# A nanobody against a THAP4-like heme-binding β-barrel protein

The surface covered by this nanobody was a patch of β-strands and an adjoining loop on a THAP4-like heme-binding β-barrel domain-containing protein from *Neptunitalea*. Hydrophobic side chains lay there among charged and polar ones. All structures and binding effects described here are model predictions, not experimental findings.

Target sequence: MSVTDVLLNDPEISFLTGTWEWRETKFVDSAAPLLVHYKRLANSKHTYHIHIAANGVILYLKDNEIFNEQEIIEIRKIQNIEANSLLLHVLEDNEPRIIEMQRLYLDDVMNVPYEFPYTKKDNGTYNWFYKVK

Starting nanobody: QVQLQESGGGLVQPGGSLRLSCAASGSIFSIEFMGWYRQVPGKERELVATIFIGGRTHFADSARGRFTISRGNAKNTVYLQMNNLKPEDTAVYYCWSESSGGGFTKTWGQGTQVTVSS

Co-folded model of the target and the binder:
């Protein structure tokens, strides 16, 4: 199946298409997991969006300006204990990368760990995005 | 941790061919892509070719049309077939991989020399 076919027709993947607004990031210290910190849109000087098109293009926006672009090459479904993850194999400036995206049960909420806008790896970094209706 | 072992480098005349091999071992996570970078002394490493776990391939412009990348039967071995080699293909060729889990770790081989000269 082509990337376009799954983004249009696979119900486990097709939720990705559209525009996603960053609203909060949760930081969890792996050595002290009760120490949780948040950054939230309400207290941010900047807005961040991810736009995923059915043609497999991902756009990253800061303050409504595109600053990064990726092409999806394939999407893998990975099952874990808490949620099903999608691994997006992408090209960014002709370099291959893996992007993880997770759909959360309660809302049309997507978790993008470690990638955008906060990438810190020495904590659990969970960037939560909400679909813009 | 993933370990990568390259082989197949050597000296070849312009217009000749070489086949590089890379075997991966030791991975506890799925290897999502494997491929080849090359490096000329004094320059940064540059991508040559990638093969994704799903079978799709990607090539740098300098390699497209002359090189092919494939997997062996066990899927943990990749081959780079290099045809119509030119002196500018002279470099150390590094196998690399990226596995899922644990924050997506890149692993590099030790490199194999390819020299294209008369």
């Amino acid at each position: 199946m082509s990337v376009t076919d799954v983004l249009l027709n696979d119900p486990e993947i097709s939720f990705l298409t559209g525009t996603w607004e960053w609203r909060e990031t949760k930081f969890v210290d792996s050595a002290a997991p009760l120490l949780v910190h948040y950054k939230r849109l309400a207290n941010s000087k900047h807005t961040y969006h991810i736009h995923i098109a059915a043609n497999g293009v991902i756009l990253y926006l800061k303050d409504n300006e595109i600053f990064n672009e990726q092409e999806i090459i394939e999407i893998r479904k990975i099952q874990n204990i808490e949620a099903n993850s999608l691994l997006l194999h992408v090209l960014e400036d002709n370099e291959p990368r893996i992007i993880e995206m997770q759909r959360l049960y309660l809302d049309d909420v997507m978790n993008v760990p470690y990638e955008f806008p906060y990438t810190k790896k020495d904590n659990g970094t969970y960037n939560w995005f909400y679909k813009v209706k | 941790q993933v370990q990568l072992q390259e082989s197949g480098g050597g000296l070849v005349q312009p217009g000749g061919s070489l086949r590089l091999s890379c075997a991966a071992s030791g991975s506890i996570f799925s290897i999502e892509f494997m491929g080849w970078y090359r490096q000329v002394p004094g320059k940064e490493r540059e991508l040559v070719a990638t093969i994704f776990i799903g079978g799709r391939t990607h090539f740098a412009d300098s390699a497209r049309g002359r090189f092919t990348i494939s997997r062996g039967n066990a899927k943990n071995t990749v081959y780079l077939q290099m045809n119509n080699l030119k002196p500018e293909d002279t470099a150390v060729y590094y196998c690399w991989s990226e596995s899922s889990g644990g924050g997506f770790t890149k692993t590099w081989g030790q490199g194999t020399q390819v020299t294209v000269s008369s």

Residues are numbered sequentially along each chain, without an antibody numbering scheme. On the target, I73, L87, L91, P96 and I98 supplied nonpolar surface, alongside E74, R76, H89, N94, E95, R97 and E100. Each step made one mutation in the working design, meaning the best nanobody up to that point.

## Step 1: H58Y

The binder's H58, in CDR2, packed against target L91 and N94 and hydrogen-bonded to the N94 backbone. H58Y was predicted to be highly detrimental to binding and was dropped. The complex could no longer be modelled with confidence. Tyrosine is longer than histidine and lacks its ring nitrogens, so it may have been unable to fit and bond in the same place.

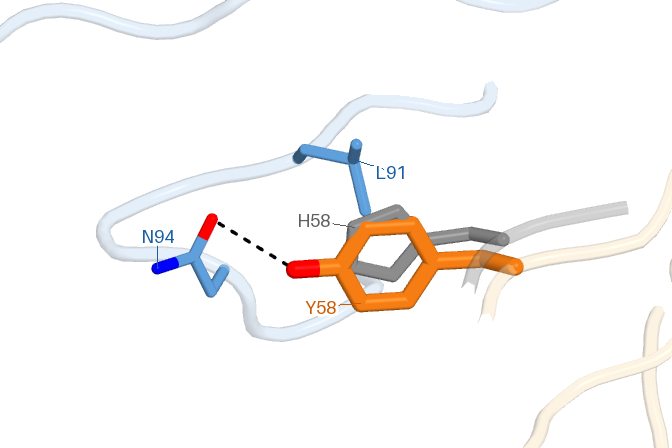
H58Y beside target L91 and N94, with the old side chain in gray, the new one in orange and target residues in blue. In every panel, a dashed line is a polar contact in that particular model; the description keeps to bonds found in a majority of the models.

## Step 2: I53A

The binder's I53, in CDR2, rested against target R76. The predicted outcome of I53A was essentially no change in binding, and isoleucine stayed. Alanine still touched R76, while binder F52 picked up a contact with target E74. The extra carbons of isoleucine apparently contributed little.

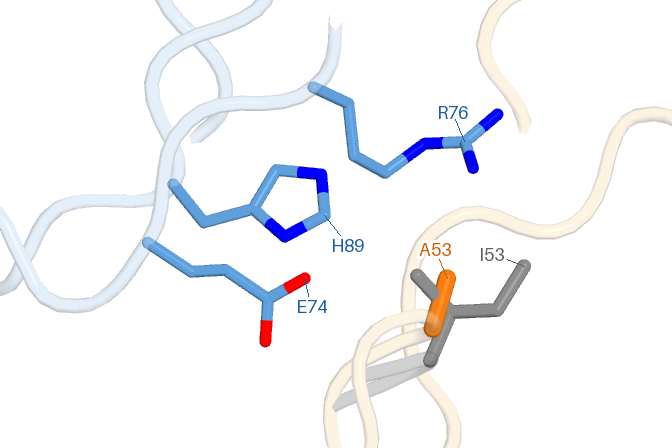
I53A with target E74, R76 and H89.

## Step 3: F52S

The CDR2 residue F52 lay against target I73, H89 and P96. For the binder carrying F52S, predicted association was disfavored relative to the working design, so F52 remained. Serine traded that packing for a hydrogen bond to target E74. Neighboring contacts shifted too, with binder G54 losing its backbone hydrogen bond to E74. An exposed hydrogen bond, which competes with water, was probably poor compensation for a buried ring.

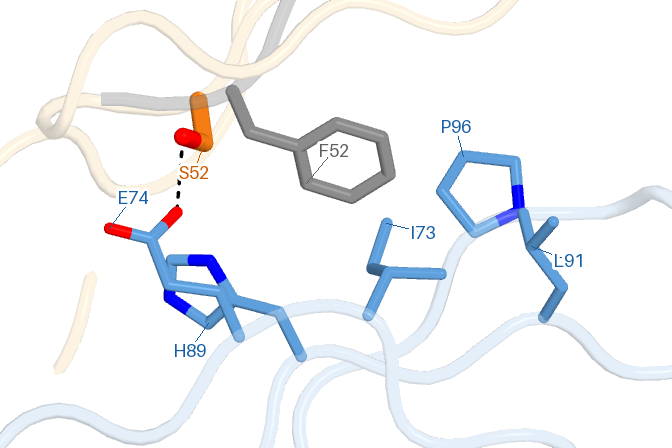
F52S among target I73, E74, H89, L91 and P96.

## Step 4: F33I

In CDR1, the binder's F33 touched target H89, P96, R97 and I98. Given F33I, the model expected improved binding, and the mutation entered the working design. Isoleucine contacted only P96 and I98. A compact, branched side chain may have fitted these nonpolar residues better than the ring did, even though it reached less of the target.

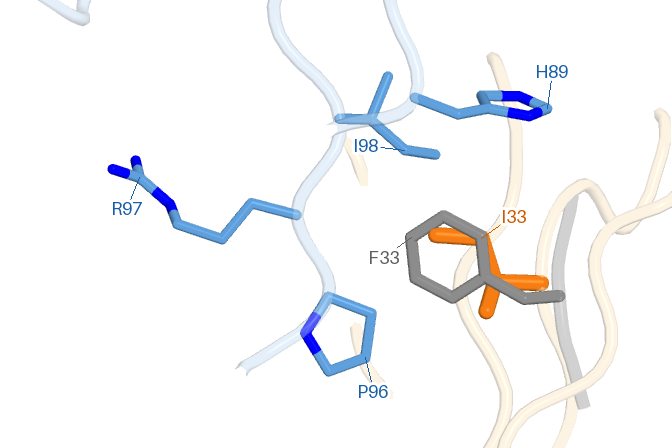
F33I with target H89, P96, R97 and I98.

## Step 5: E32L

The binder's E32, in CDR1, formed a salt bridge with target R76 and a hydrogen bond to H89, and packed against both as well as L87 and I98. According to the structural model, E32L sharply decreased binding, and it was discarded. No reliable binding arrangement emerged. Leucine offers nonpolar packing but neither charge nor hydrogen bonds, which suggested that the carboxylate helped anchor the nanobody.

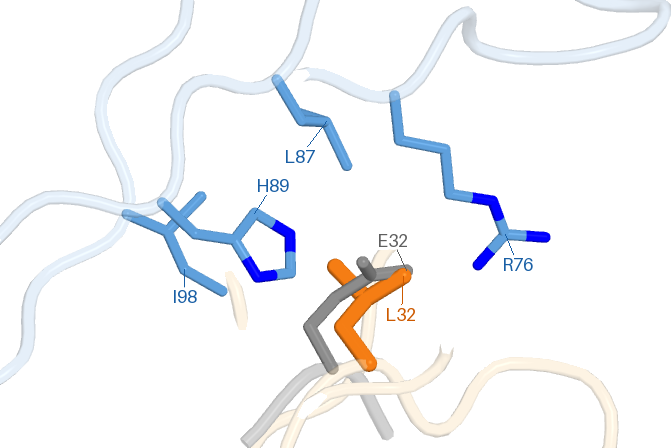
E32L near target R76, L87, H89 and I98.

## Step 6: E98K

In CDR3, the binder's E98 packed against target I98. In the presence of E98K, modelled binding appeared diminished, so glutamate stayed. Lysine still touched I98, but contacts between binder L47 and target P96 and between binder F104 and target E100 disappeared. The charge reversal brought no salt bridge, and a positive charge near target R97 may have been unfavorable.

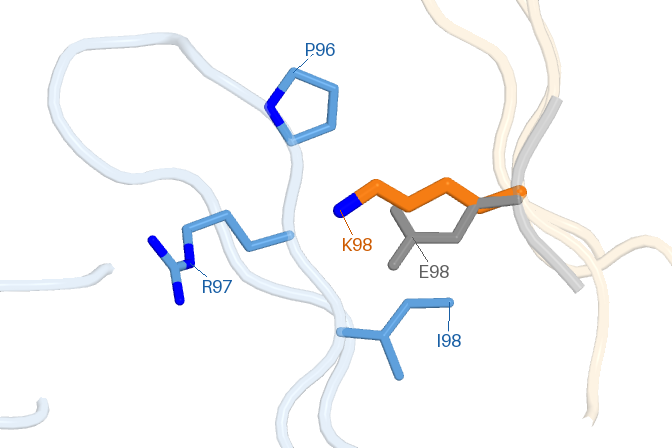
E98K with target P96, R97 and I98.

## Step 7: I33L

The binder's I33, introduced in CDR1 at step 4, contacted target P96 and I98. I33L was predicted to be detrimental to binding, and isoleucine was retained. Leucine also reached target H89 and R97, as phenylalanine had, and binder H58 gained a hydrogen bond to the target's N94 backbone. These added contacts did not explain the loss. Shape was the likelier cause, since of the residues tried here only isoleucine branches at the β-carbon, next to the backbone.

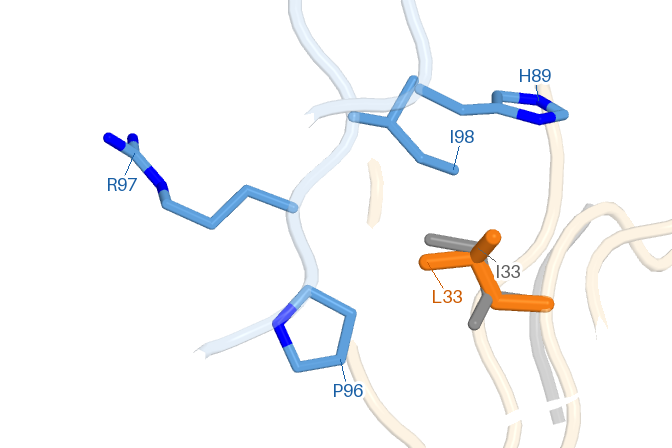
I33L with target H89, P96, R97 and I98.

## Step 8: I53E

The binder's I53 still lay against target R76. The computed outcome of I53E was about the same engagement of the target, and the mutation was not adopted. Glutamate kept the packing and formed a salt bridge with R76, but also sat close to the negatively charged target E74. Attraction and repulsion may have roughly cancelled.

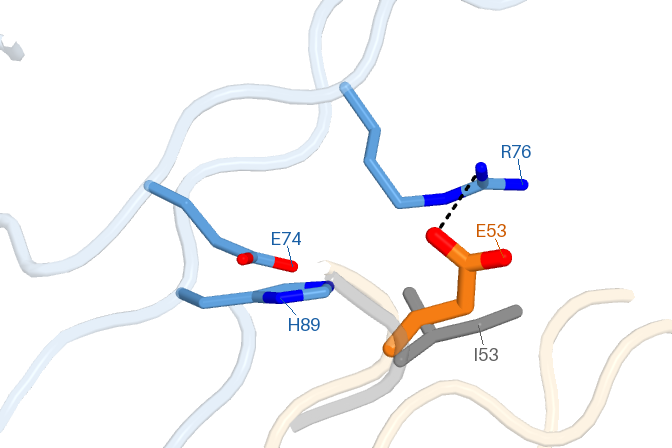
I53E with target E74, R76 and H89.

## Step 9: I53F

The same CDR2 isoleucine, whose only steady partner was target R76, was next replaced by phenylalanine. With I53F, predicted association was favored over the working design, and the mutation was carried forward. F53 packed on R76, and its backbone hydrogen-bonded to target E74. Binder I33 now reached target H89 and binder F52 reached L91, although binder E32 lost its packing on R76 and binder Y37 its packing on E95. An aromatic face can interact well with arginine's flat, charged end, an option that alanine, isoleucine and glutamate lacked.

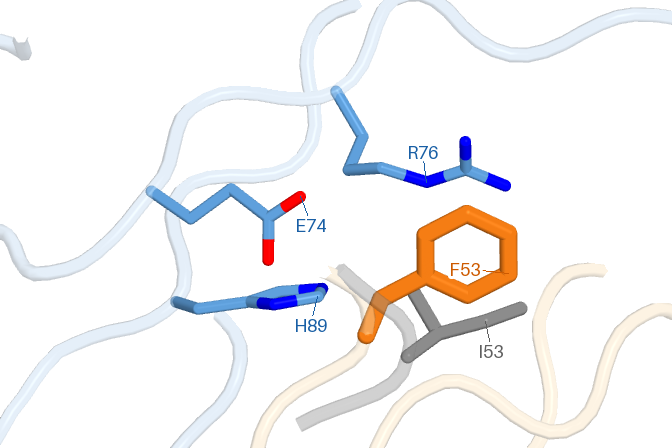
I53F with target E74, R76 and H89.

## Step 10: E98M

The binder's E98, in CDR3, still touched only target I98. Given E98M, the model expected better binding, and methionine joined the working design. It extended across target P96, R97 and I98, while binder K106 gained a salt bridge with target E95. A flexible, uncharged chain probably suited this largely nonpolar stretch better than glutamate or lysine. Binder L47 and F104 lost the same contacts as with E98K, so those losses alone were unlikely to explain the lysine result.

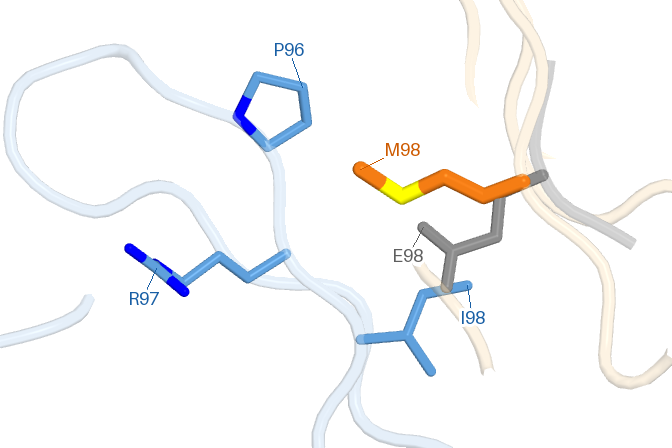
E98M with target P96, R97 and I98.

## Step 11: I28T

The CDR1 residue I28 had no persistent contact with the target. According to the structural model, I28T left binding essentially unaffected, and it was not kept. Threonine made no lasting contact either, consistent with a position outside the interface.

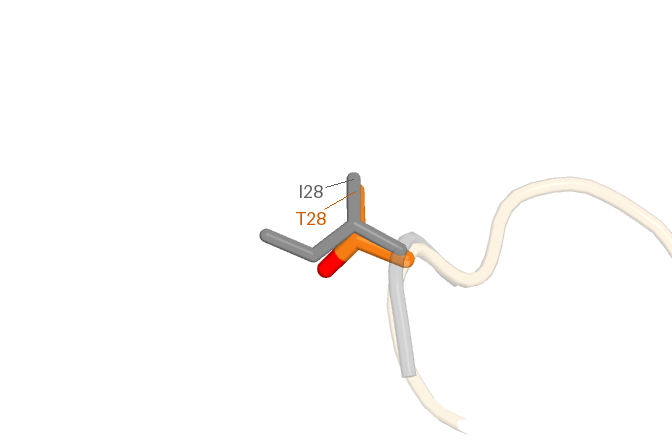
I28T, with no target residue close enough to be drawn.

## Step 12: F52K

By now the binder's F52, in CDR2, packed against target I73, H89, L91 and P96. In the presence of F52K, predicted binding appeared greatly diminished, and phenylalanine stayed. The model found no convincing placement for the nanobody. Like serine, lysine removed the ring, and it presumably added the cost of burying a charge among mostly nonpolar residues.

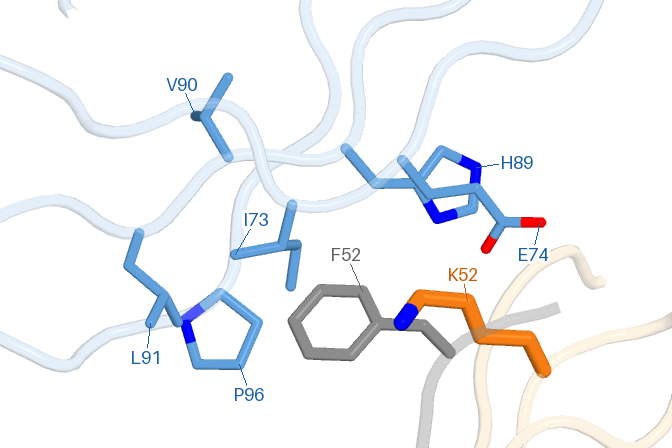
F52K among target I73, E74, H89, V90, L91 and P96.

## Step 13: W96M

The binder's W96, in CDR3, packed against target P96. For binding to the target, W96M was predicted to be neutral, so the working design stood. Methionine only grazed P96. Binder Y37 gained packing on target E95 and binder K106 a hydrogen bond to the P96 backbone, while binder H58 lost a hydrogen bond to target N94. Either these shifts balanced out or the tryptophan contact mattered little.

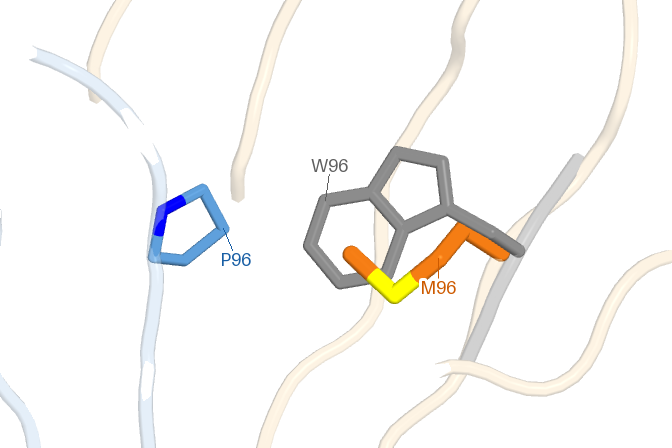
W96M beside target P96.

## Step 14: W96I

The same tryptophan, still against target P96, was then changed to isoleucine. The modelled outcome of W96I was no appreciable change in binding, and W96 remained. Isoleucine had no stable target contact, while binder Y37 again packed on target E95. The tryptophan contact therefore seemed dispensable, perhaps because other binder residues already covered P96.

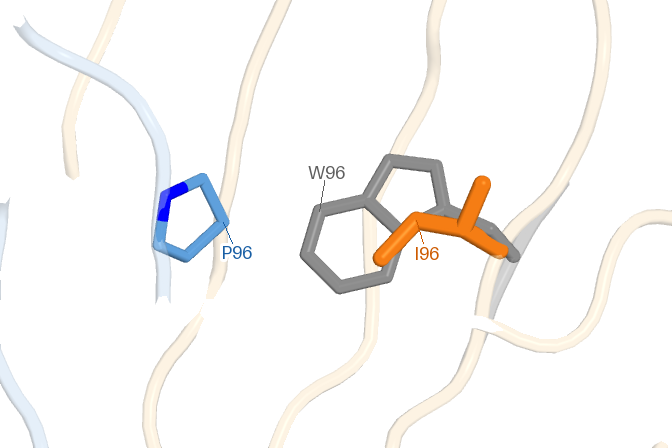
W96I beside target P96.

## Step 15: M98F

The binder's M98, in CDR3, spanned target P96, R97 and I98. For the binder carrying M98F, predicted association was less favorable than for the working design, and methionine was kept. Phenylalanine touched only I98. Binder L47 and F104 regained their earlier contacts, but the salt bridge from binder K106 to target E95 and the hydrogen bond from binder H58 to target N94 were lost. Hydrophobicity alone seemed insufficient, as a rigid ring probably could not follow the strand as methionine did.

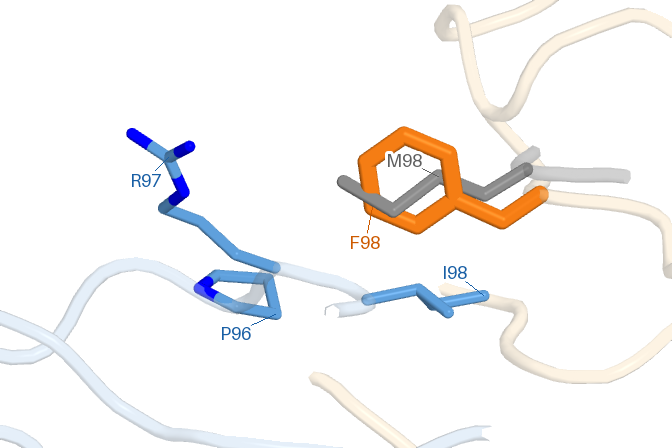
M98F with target P96, R97 and I98.

## The final design

The best design overall carried F33I, I53F and E98M. It was predicted to bind far better than the starting nanobody, with a confidently modelled interface.

Final nanobody: QVQLQESGGGLVQPGGSLRLSCAASGSIFSIEIMGWYRQVPGKERELVATIFFGGRTHFADSARGRFTISRGNAKNTVYLQMNNLKPEDTAVYYCWSMSSGGGFTKTWGQGTQVTVSS

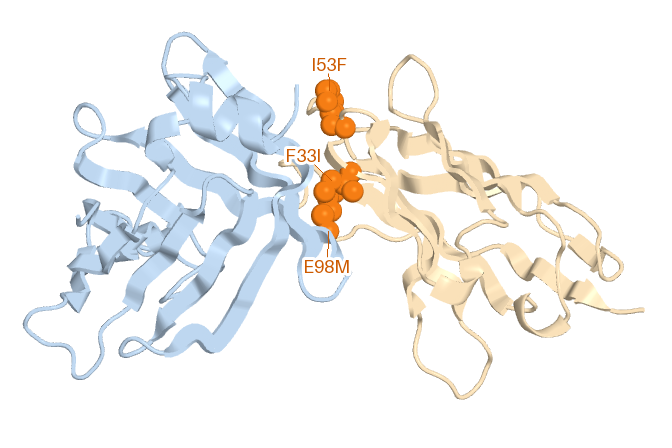
The whole final complex, with the target in pale blue, the binder in pale orange and the side chains that differ from the start as orange spheres.

## What this target wants from a binder

The predictions favored preserving three apparent anchors on the binder: the acidic E32 against target R76 and H89, the aromatic F52 on the patch formed by target I73, H89, L91 and P96, and H58 beside target L91 and N94.

Around these, they favored uncharged side chains of particular shapes. Binder position 33 did best with β-branched isoleucine over target P96 and I98, position 53 with an aromatic ring against target R76, and position 98 with flexible methionine along target P96 to I98. Binder positions 28 and 96 tolerated the substitutions tried, without predicted gain.

The predictions argued against removing the carboxylate at binder position 32, placing a small polar or charged residue at 52, or enlarging 58 to tyrosine. They also disfavored leucine or phenylalanine at 33 and a charge or rigid ring at 98. An added contact or salt bridge was no guarantee of better predicted binding, which seemed to depend more on how each side chain suited its surroundings.